# Reshaping a minibinder's interface with Nocardia EspG

The binder covers a stretch of β-sheet, bordered by loops and an arginine-bearing helix, on the ESX secretion-associated protein EspG from Nocardia. All structures and binding effects here are model predictions, and experiments might show otherwise.

Target: MASWSFDEEEFAALWFGPANDRMLYPLDYLSRFGHVNERDQFWSRVRQEYSERGRLSWNEADLLRRAFTVLTDPEVWAEIHGVSDQAGPIRVAAARHDRHAALAMQFTRRSRIELSITAADRLPERLTMLLPEQPPGTRPAQAFVAADLYPERQPILRYTGESTPLQRYRELIRRPATGAGVVTVFRGPRRQGLRPPRKVGTVRWYDIEGDGRYMETGSRTITVRPADTPTIRGAVTRLLDHALLEFRDYMEDSAELTPQRVVDAPPGPATPGLRPATPS

Starting 90-residue minibinder: MSNEEKIEKLFSEFNVDIDDFIKEALEIYKETGGNNPSTFLRIEELQREKLGDDFDEEQHMIVFKFLDFLISQFKKNGDSIDVDLDLFDQ

The two are predicted to dock like this:
Amino acid sequence: MASWSFDEEEFAALWFGPANDRMLYPLDYLSRFGHVNERDQFWSRVRQEYSERGRLSWNEADLLRRAFTVLTDPEVWAEIHGVSDQAGPIRVAAARHDRHAALAMQFTRRSRIELSITAADRLPERLTMLLPEQPPGTRPAQAFVAADLYPERQPILRYTGESTPLQRYRELIRRPATGAGVVTVFRGPRRQGLRPPRKVGTVRWYDIEGDGRYMETGSRTITVRPADTPTIRGAVTRLLDHALLEFRDYMEDSAELTPQRVVDAPPGPATPGLRPATPS
Amino acid sequence: MSNEEKIEKLFSEFNVDIDDFIKEALEIYKETGGNNPSTFLRIEELQREKLGDDFDEEQHMIVFKFLDFLISQFKKNGDSIDVDLDLFDQ
Repeated sequence: MASWSFDEEEFAALWFGPANDRMLYPLDYLSRFGHVNERDQFWSRVRQEYSERGRLSWNEADLLRRAFTVLTDPEVWAEIHGVSDQAGPIRVAAARHDRHAALAMQFTRRSRIELSITAADRLPERLTMLLPEQPPGTRPAQAFVAADLYPERQPILRYTGESTPLQRYRELIRRPATGAGVVTVFRGPRRQGLRPPRKVGTVRWYDIEGDGRYMETGSRTITVRPADTPTIRGAVTRLLDHALLEFRDYMEDSAELTPQRVVDAPPGPATPGLRPATPS
Repeated sequence: MSNEEKIEKLFSEFNVDIDDFIKEALEIYKETGGNNPSTFLRIEELQREKLGDDFDEEQHMIVFKFLDFLISQFKKNGDSIDVDLDLFDQ
């Protein structure tokens, strides 16, 4: 739909406000201003510039406000952090609300934050488009119990002459890698809900030099398998869909628990937001 | 709270010796050569081993940033040498 490129201070000017007193995780931000007065003056100019009274049309301003509203008050969101030899550190905040998805992507070697807004059902594709092309790895899928990673829980080994799935996993991740990262998916609300946000799951990837790409999923049982981009996109899609179902269940349960008498009821989780606009 | 304070609090709560963790992490950086994907994976493995079910992805990013900061301070104080993890072998 629309996209914008900001330096980090410009993004900060548009992000910080009454609802947002910390930078949007996992984005990195350090103000370049030594004095609050200079920063506030710059932020005021940015806010004016990125409005319909500044350089934006009505439709552009509406989409920009929508993107920040989606990031502030999502139903479901995803966080990416990782690193690749080609791009350096990778940091992405992504969210969806109703029919829109917003993504803020930071590649620290460029010192820019790229913001975009698109249709909500395009979110898995947009998240996985940032992955460089890599062939799937050559080793077979492995599965192991997550608790076996802990020293107190590691099984007492009886020698059998065969490596275990955990040993094969360790051998794999200790080889040189050209890329690695994690997508973490959450059910909202992000802030001031009746219950804290919930981590629904993760999708990890590793690009192993001289081999290929692998995907790690699961919680109690961890599965590591060779994967191409469609495989990773499918896993991300399933997590986002599951998170949306959990959010809808949360909203139904919260509505049943909300007191009818206002005097004794806590404030609802209502946050003012932009209604979706359908520009021609 | 600073990122260093968050790390110290986390490891104190779970009886993880932070000095041993930093020593192990710096050996990883020496072996892998810096802030790269191999280091990312090896630090993640180390944290999962130390923290178990209390491991989370935000904590991993904070630790990774903290280690990168420490290495930059040692580079700043060196003359022409890349990151020298041997400075922690005292």

Each design modifies the running best, initially this starting sequence. Replaced residues belong to the binder, and the partners they touch belong to the target.

## Design 1: P37R, D56N, E57W, E58T

Pro37 nestles between target segments Val83–Asp85 and Ala177–Gly179. Asp56 grazes Lys199, Glu57 pairs with Lys199 and Arg204, and Glu58 rests on Tyr25.

The combination is predicted to be highly damaging, and no reliable pose emerges. Arginine may fit proline's niche poorly, though the replacements cannot be judged separately.

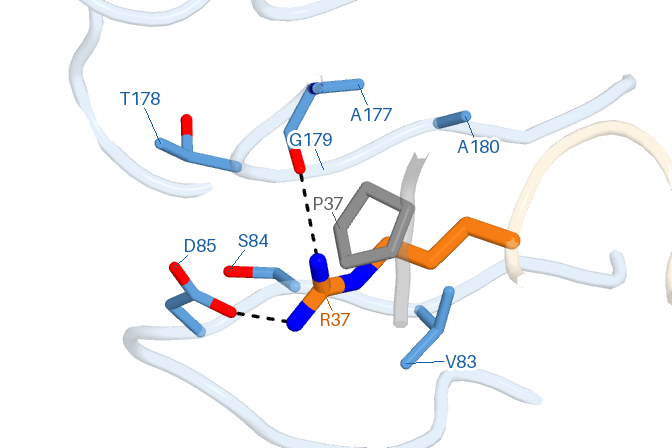
P37R near target Val83 and Asp85, with the old side chain gray, the new orange and target residues blue. These views use one predicted model apiece and draw its polar contacts as dashes; some don't hold up in repeat predictions, and the text doesn't count them.

## Design 2: P37G, F40M, E44K, K65Y

Next to Pro37's niche, Phe40 covers His81–Val83, Ala180 and Gly181. Glu44 pairs with Arg204, and Lys65 with Asp28.

This design underperforms badly in silico. Lys44 reaches Glu216 but sits near Arg204's like charge, and Tyr65 hydrogen-bonds to His81. Gly37 and Met40 cover less surface, a loss that may outweigh the new polar contacts.

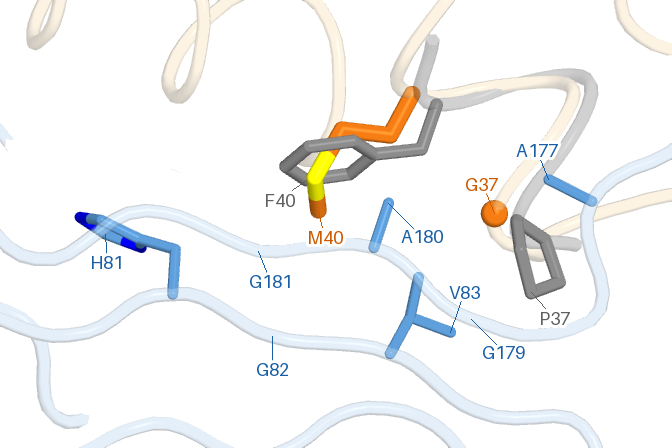
F40M and P37G near target His81, Val83 and Ala180.

## Design 3: P37M, L41Y, E45D, D53T

Pro37 touches Val83, while Leu41 lies against Ala180 and Tyr206. Glu45 pairs with Arg170 and Arg174, and Asp53 hydrogen-bonds to Tyr150.

By the model, binding is far less likely, with no dependable placement. The larger methionine and tyrosine may crowd the sheet.

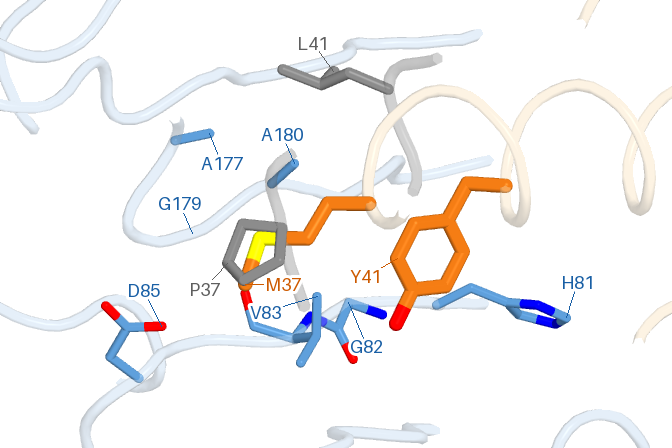
P37M and L41Y near target Val83 and Ala180.

## Design 4: P37Q, F40T, R42F, E49N

Pro37 and Phe40 share Val83, Arg42 lies against Arg174, and Glu49 forms a salt bridge with Arg170.

The predicted damage is severe, and the pose is uncertain. Lost nonpolar packing may cost more than separating two arginines saves.

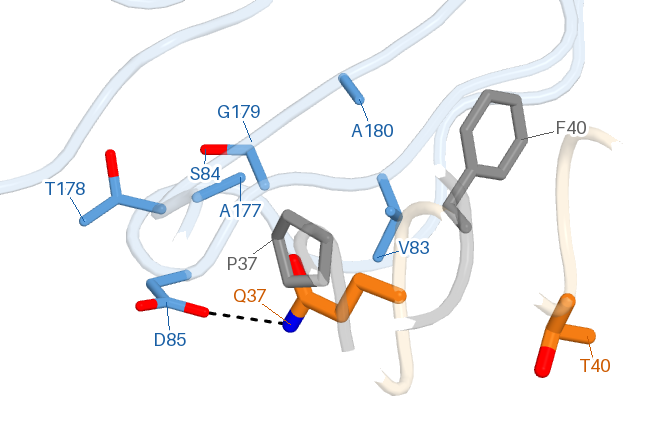
P37Q and F40T near target Val83 and Gly179.

## Design 5: P37K, S38N, F40N, R48I

Pro37 and Phe40 cover the Val83 patch, and Ser38 hydrogen-bonds to Ala177's backbone. Arg48 engages Tyr169 and Glu216.

The design underperforms in silico and docks differently. Lys37 pairs with Asp85, Asn38 meets Tyr206 and Ile48 meets Tyr25. Asn40 finds no steady partner, suggesting that a small amide substitutes poorly for a ring.

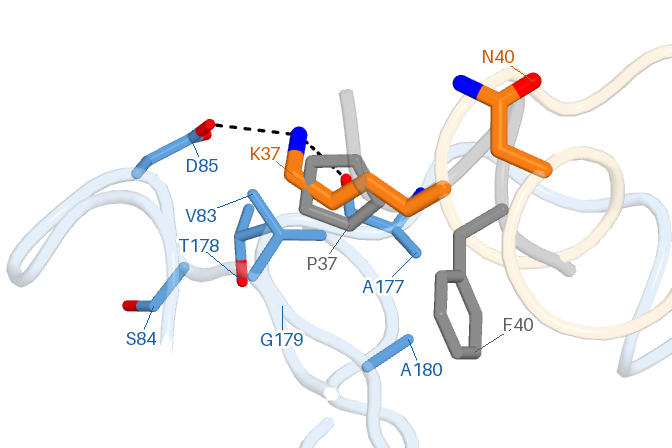
P37K and F40N near target Val83 and Asp85.

## Design 6: R42S, E44R, E49D, G52L

Arg42 touches Arg174, Glu44 pairs with Arg204, Glu49 pairs with Arg170, and Gly52 brushes Tyr150.

The model finds binding much less likely and settles on no pose. One plausible cause is repulsion between the new Arg44 and target Arg204.

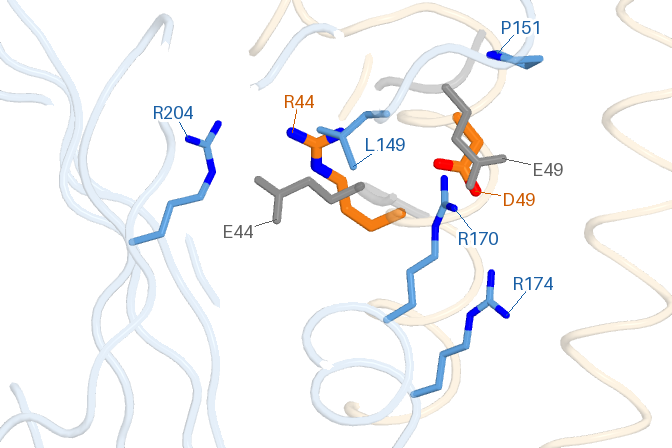
E44R and E49D, overlaid on the earlier pose, near target Arg170 and Arg204.

## Design 7: S38W, F55Y, D56Y, K65F

Ser38 bonds to Ala177's backbone, Phe55 and Asp56 skim Lys199, and Lys65 pairs with Asp28.

These replacements are predicted to be damaging. In a different pose, Trp38 contacts Ile173, Ala180 and Tyr206, both tyrosines approach Arg22, and Phe65 lacks a lasting partner. The added rings may not compensate for the original polar contacts.

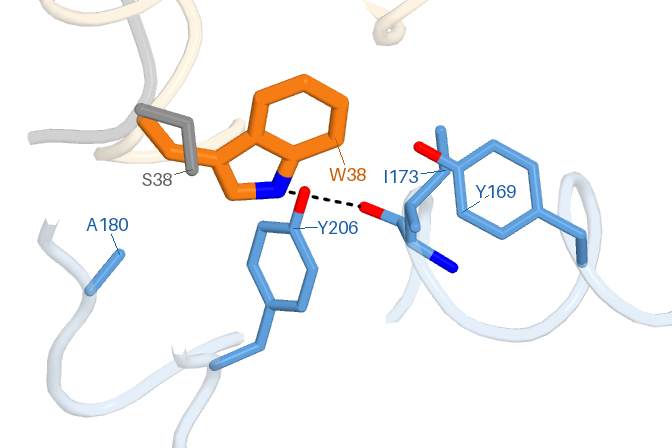
S38W near target Ile173 and Tyr206, with the old binder overlaid on the new pose.

## Design 8: E49W, G52Y, M61H, K65Q

Glu49 pairs with Arg170 and Lys65 with Asp28. Gly52 grazes Tyr150, while Met61 sits among Tyr25, Pro26, His81 and Arg91.

Binding is less likely, by the model. The binder repositions, with Trp49 on Phe186 and Lys199, Tyr52 near Pro196 and His61 on Leu30. Losing salt bridges may loosen the original arrangement.

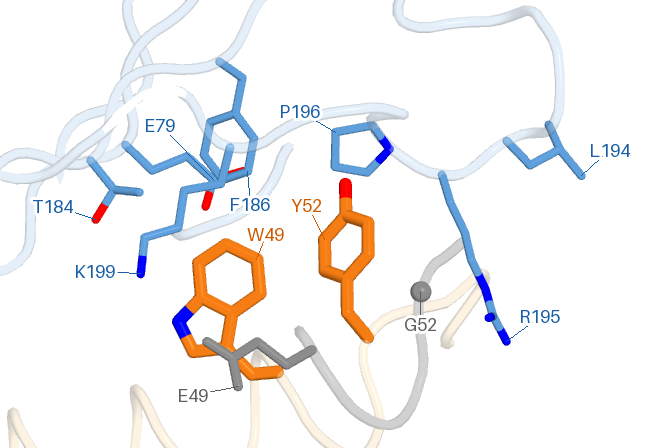
E49W and G52Y near target Phe186 and Pro196, with the old binder overlaid on the new pose.

## Design 9: F40Y, E45A, Q47E, R48I

In the starting sequence, still the running best, Phe40 covers His81–Val83 and Glu45 pairs with Arg170 and Arg174. Gln47 has no steady partner, and Arg48 engages Tyr169 and Glu216.

This design strongly outperforms in silico and becomes the running best, carrying all four replacements forward. Tyr40 rests on His81 and Val83, Ala45 skims Tyr169 and Ile173, Glu47 stays free, and Ile48 lies against Arg204. The pose shifts, bringing binder Leu41 onto Ile173 and binder Asp53 to Lys199. Smaller side chains may let the helix settle better despite lost salt bridges, but no single replacement can take the credit.

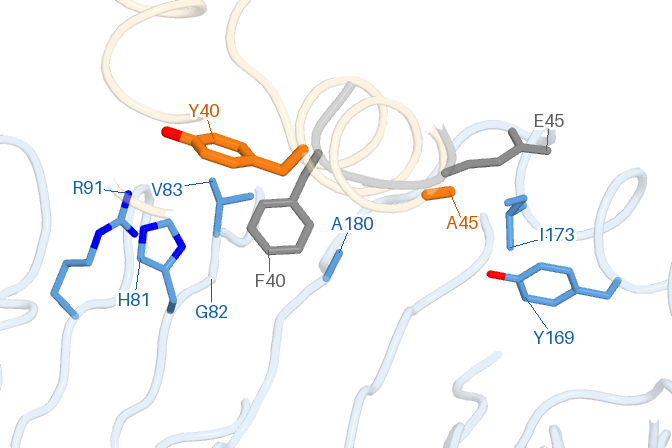
F40Y and E45A near target His81, Val83 and Ile173.

## Design 10: P37L, E44K, I48E, K65Y

Pro37 retains its niche beside Val83, Glu44 and Ile48 both contact Arg204, and Lys65 now rests on Tyr25.

The design falls far below the running best in silico, without a trustworthy pose. Disturbing the niche and facing Arg204 with lysine are both plausible causes.

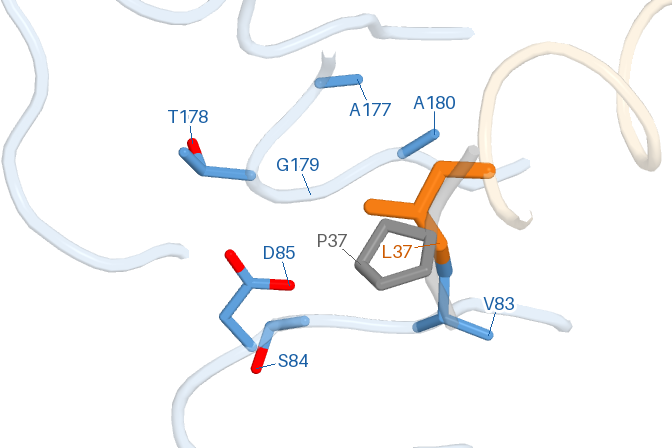
P37L near target Val83, Asp85 and Ala177.

## Design 11: L41V, R42H, F64L, D68E

Leu41 touches Ile173 and Tyr206, and Arg42 touches Arg174. Phe64 covers His81 and Val182, while Asp68 bonds to His81 and Arg91.

Although chemically modest, the set is predicted to be very damaging, leaving the pose unresolved. These contacts may depend on exact side-chain length and shape.

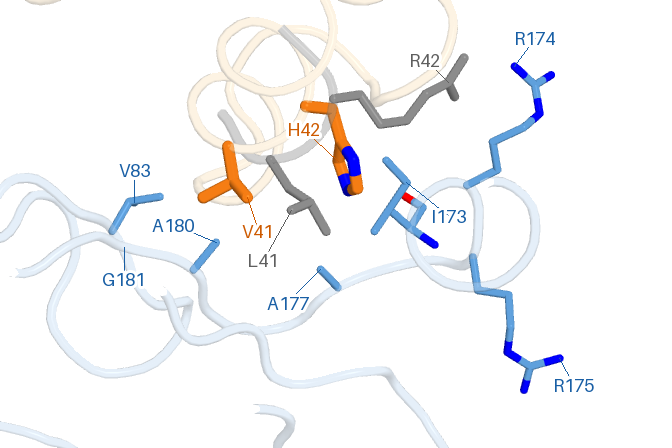
L41V and R42H, overlaid on the earlier pose, near target Ile173 and Arg174.

## Design 12: E44N, I48R, E57Y, M61V

Glu44 and Ile48 contact Arg204, and Met61 touches Tyr25. Glu57 now lies against Trp77, Phe186 and Pro197, close to negatively charged Glu79.

The combination is predicted to be advantageous and becomes the running best. Tyr57 lies against Trp77 and Phe186 and hydrogen-bonds to Glu79, plausibly turning repulsion into attraction. Asn44 hydrogen-bonds to Arg204, Arg48 regains Tyr169 and Glu216, and Val61 keeps Tyr25. Binder Glu58 and His60 also gain bonds to Arg22 and Glu79, respectively, so the benefit may be shared.

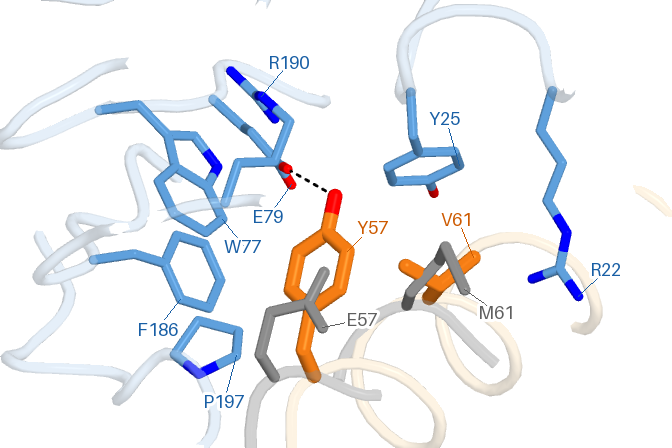
E57Y and M61V near target Tyr25, Trp77, Glu79 and Phe186.

## Design 13: Y40K, R42W, R48I, E49W

Tyr40 covers the Val83 patch and hydrogen-bonds to His81. Arg42 touches Ile173 and Arg174, Arg48 bonds to Tyr169 and Glu216, and Glu49 pairs with Arg170.

By the model, this design is far less likely to bind. Both tryptophans contact Ile173 and Ile48 meets Arg204, but Lys40 keeps only Val83. Since Ile48 also appears in the favorable design 9, the lost ring or Arg170 salt bridge may matter more, although the background differs.

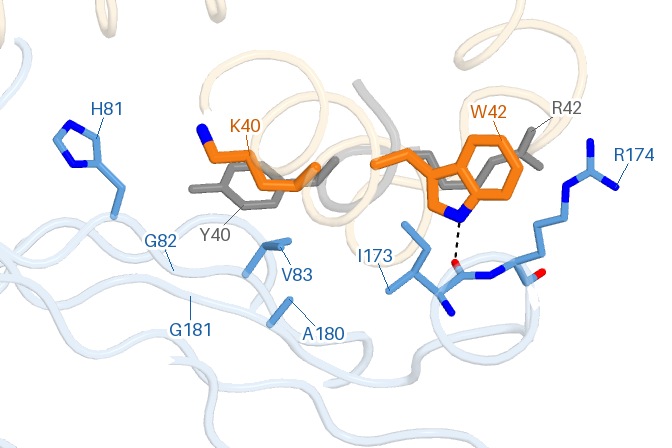
Y40K and R42W near target His81, Val83 and Arg174.

## Design 14: A45E, V61L, F64S, D68Q

Ala45 skims Tyr169 and Ile173, and Val61 touches Tyr25. Phe64 covers His81 and Val182, and Asp68 engages His81 and Arg91.

The design underperforms sharply in silico. In a different pose, Glu45 pairs with Arg204, while the other new residues make no steady contact. The binder's fourth helix has probably lost its anchors around target His81.

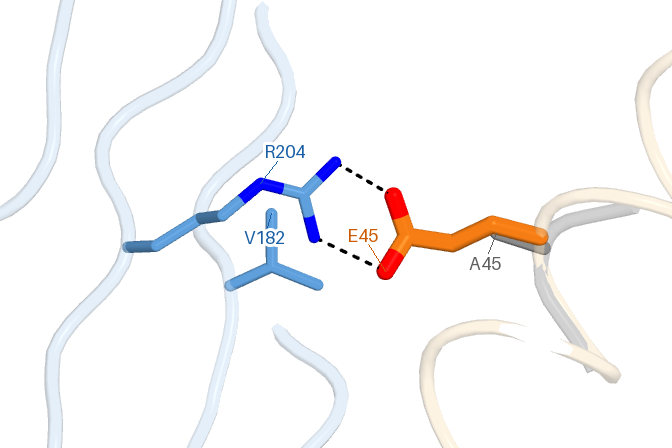
A45E near target Val182 and Arg204, with the old binder overlaid on the new pose.

## What the predictions favor

Design 12 is the overall best, far outperforming the start in silico with a confidently modelled interface. It carries F40Y, E44N, E45A, Q47E, E57Y and M61V, with position 48 back to arginine.

Final sequence: MSNEEKIEKLFSEFNVDIDDFIKEALEIYKETGGNNPSTYLRINALEREKLGDDFDYEQHVIVFKFLDFLISQFKKNGDSIDVDLDLFDQ

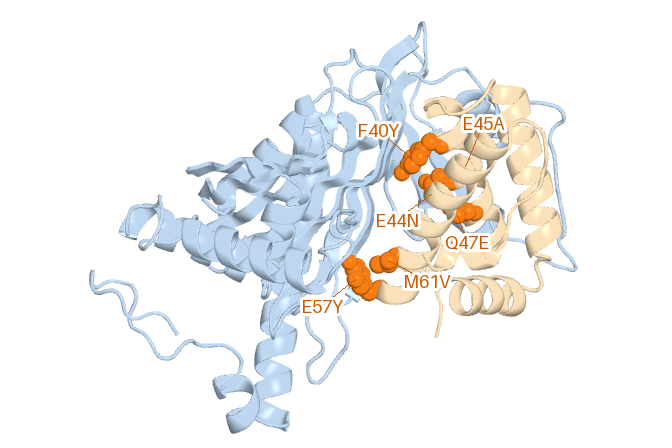
The final complex, with the target pale blue, the binder pale orange and side chains that differ from the start as orange spheres.

Every design bundles replacements, so individual preferences are inferences. On the binder's third helix, the predictions favor compact Pro37 in its niche, an aromatic ring at 40 over target His81–Val83, and leucine at 41 against Ile173 and Tyr206. A small residue suits position 45, while binder Asn44, Arg48 and Glu49 complement target Arg204, Glu216 and Arg170, respectively.

On the fourth helix, they favor tyrosine at 57 beside target Trp77 and Glu79, a nonpolar residue at 61 on Tyr25, phenylalanine at 64 over His81 and Val182, and aspartate at 68 facing Arg91. They argue against replacing binder Pro37, removing the rings at 40 or 64, placing positive charge at 44, and trading established polar contacts for aromatic bulk.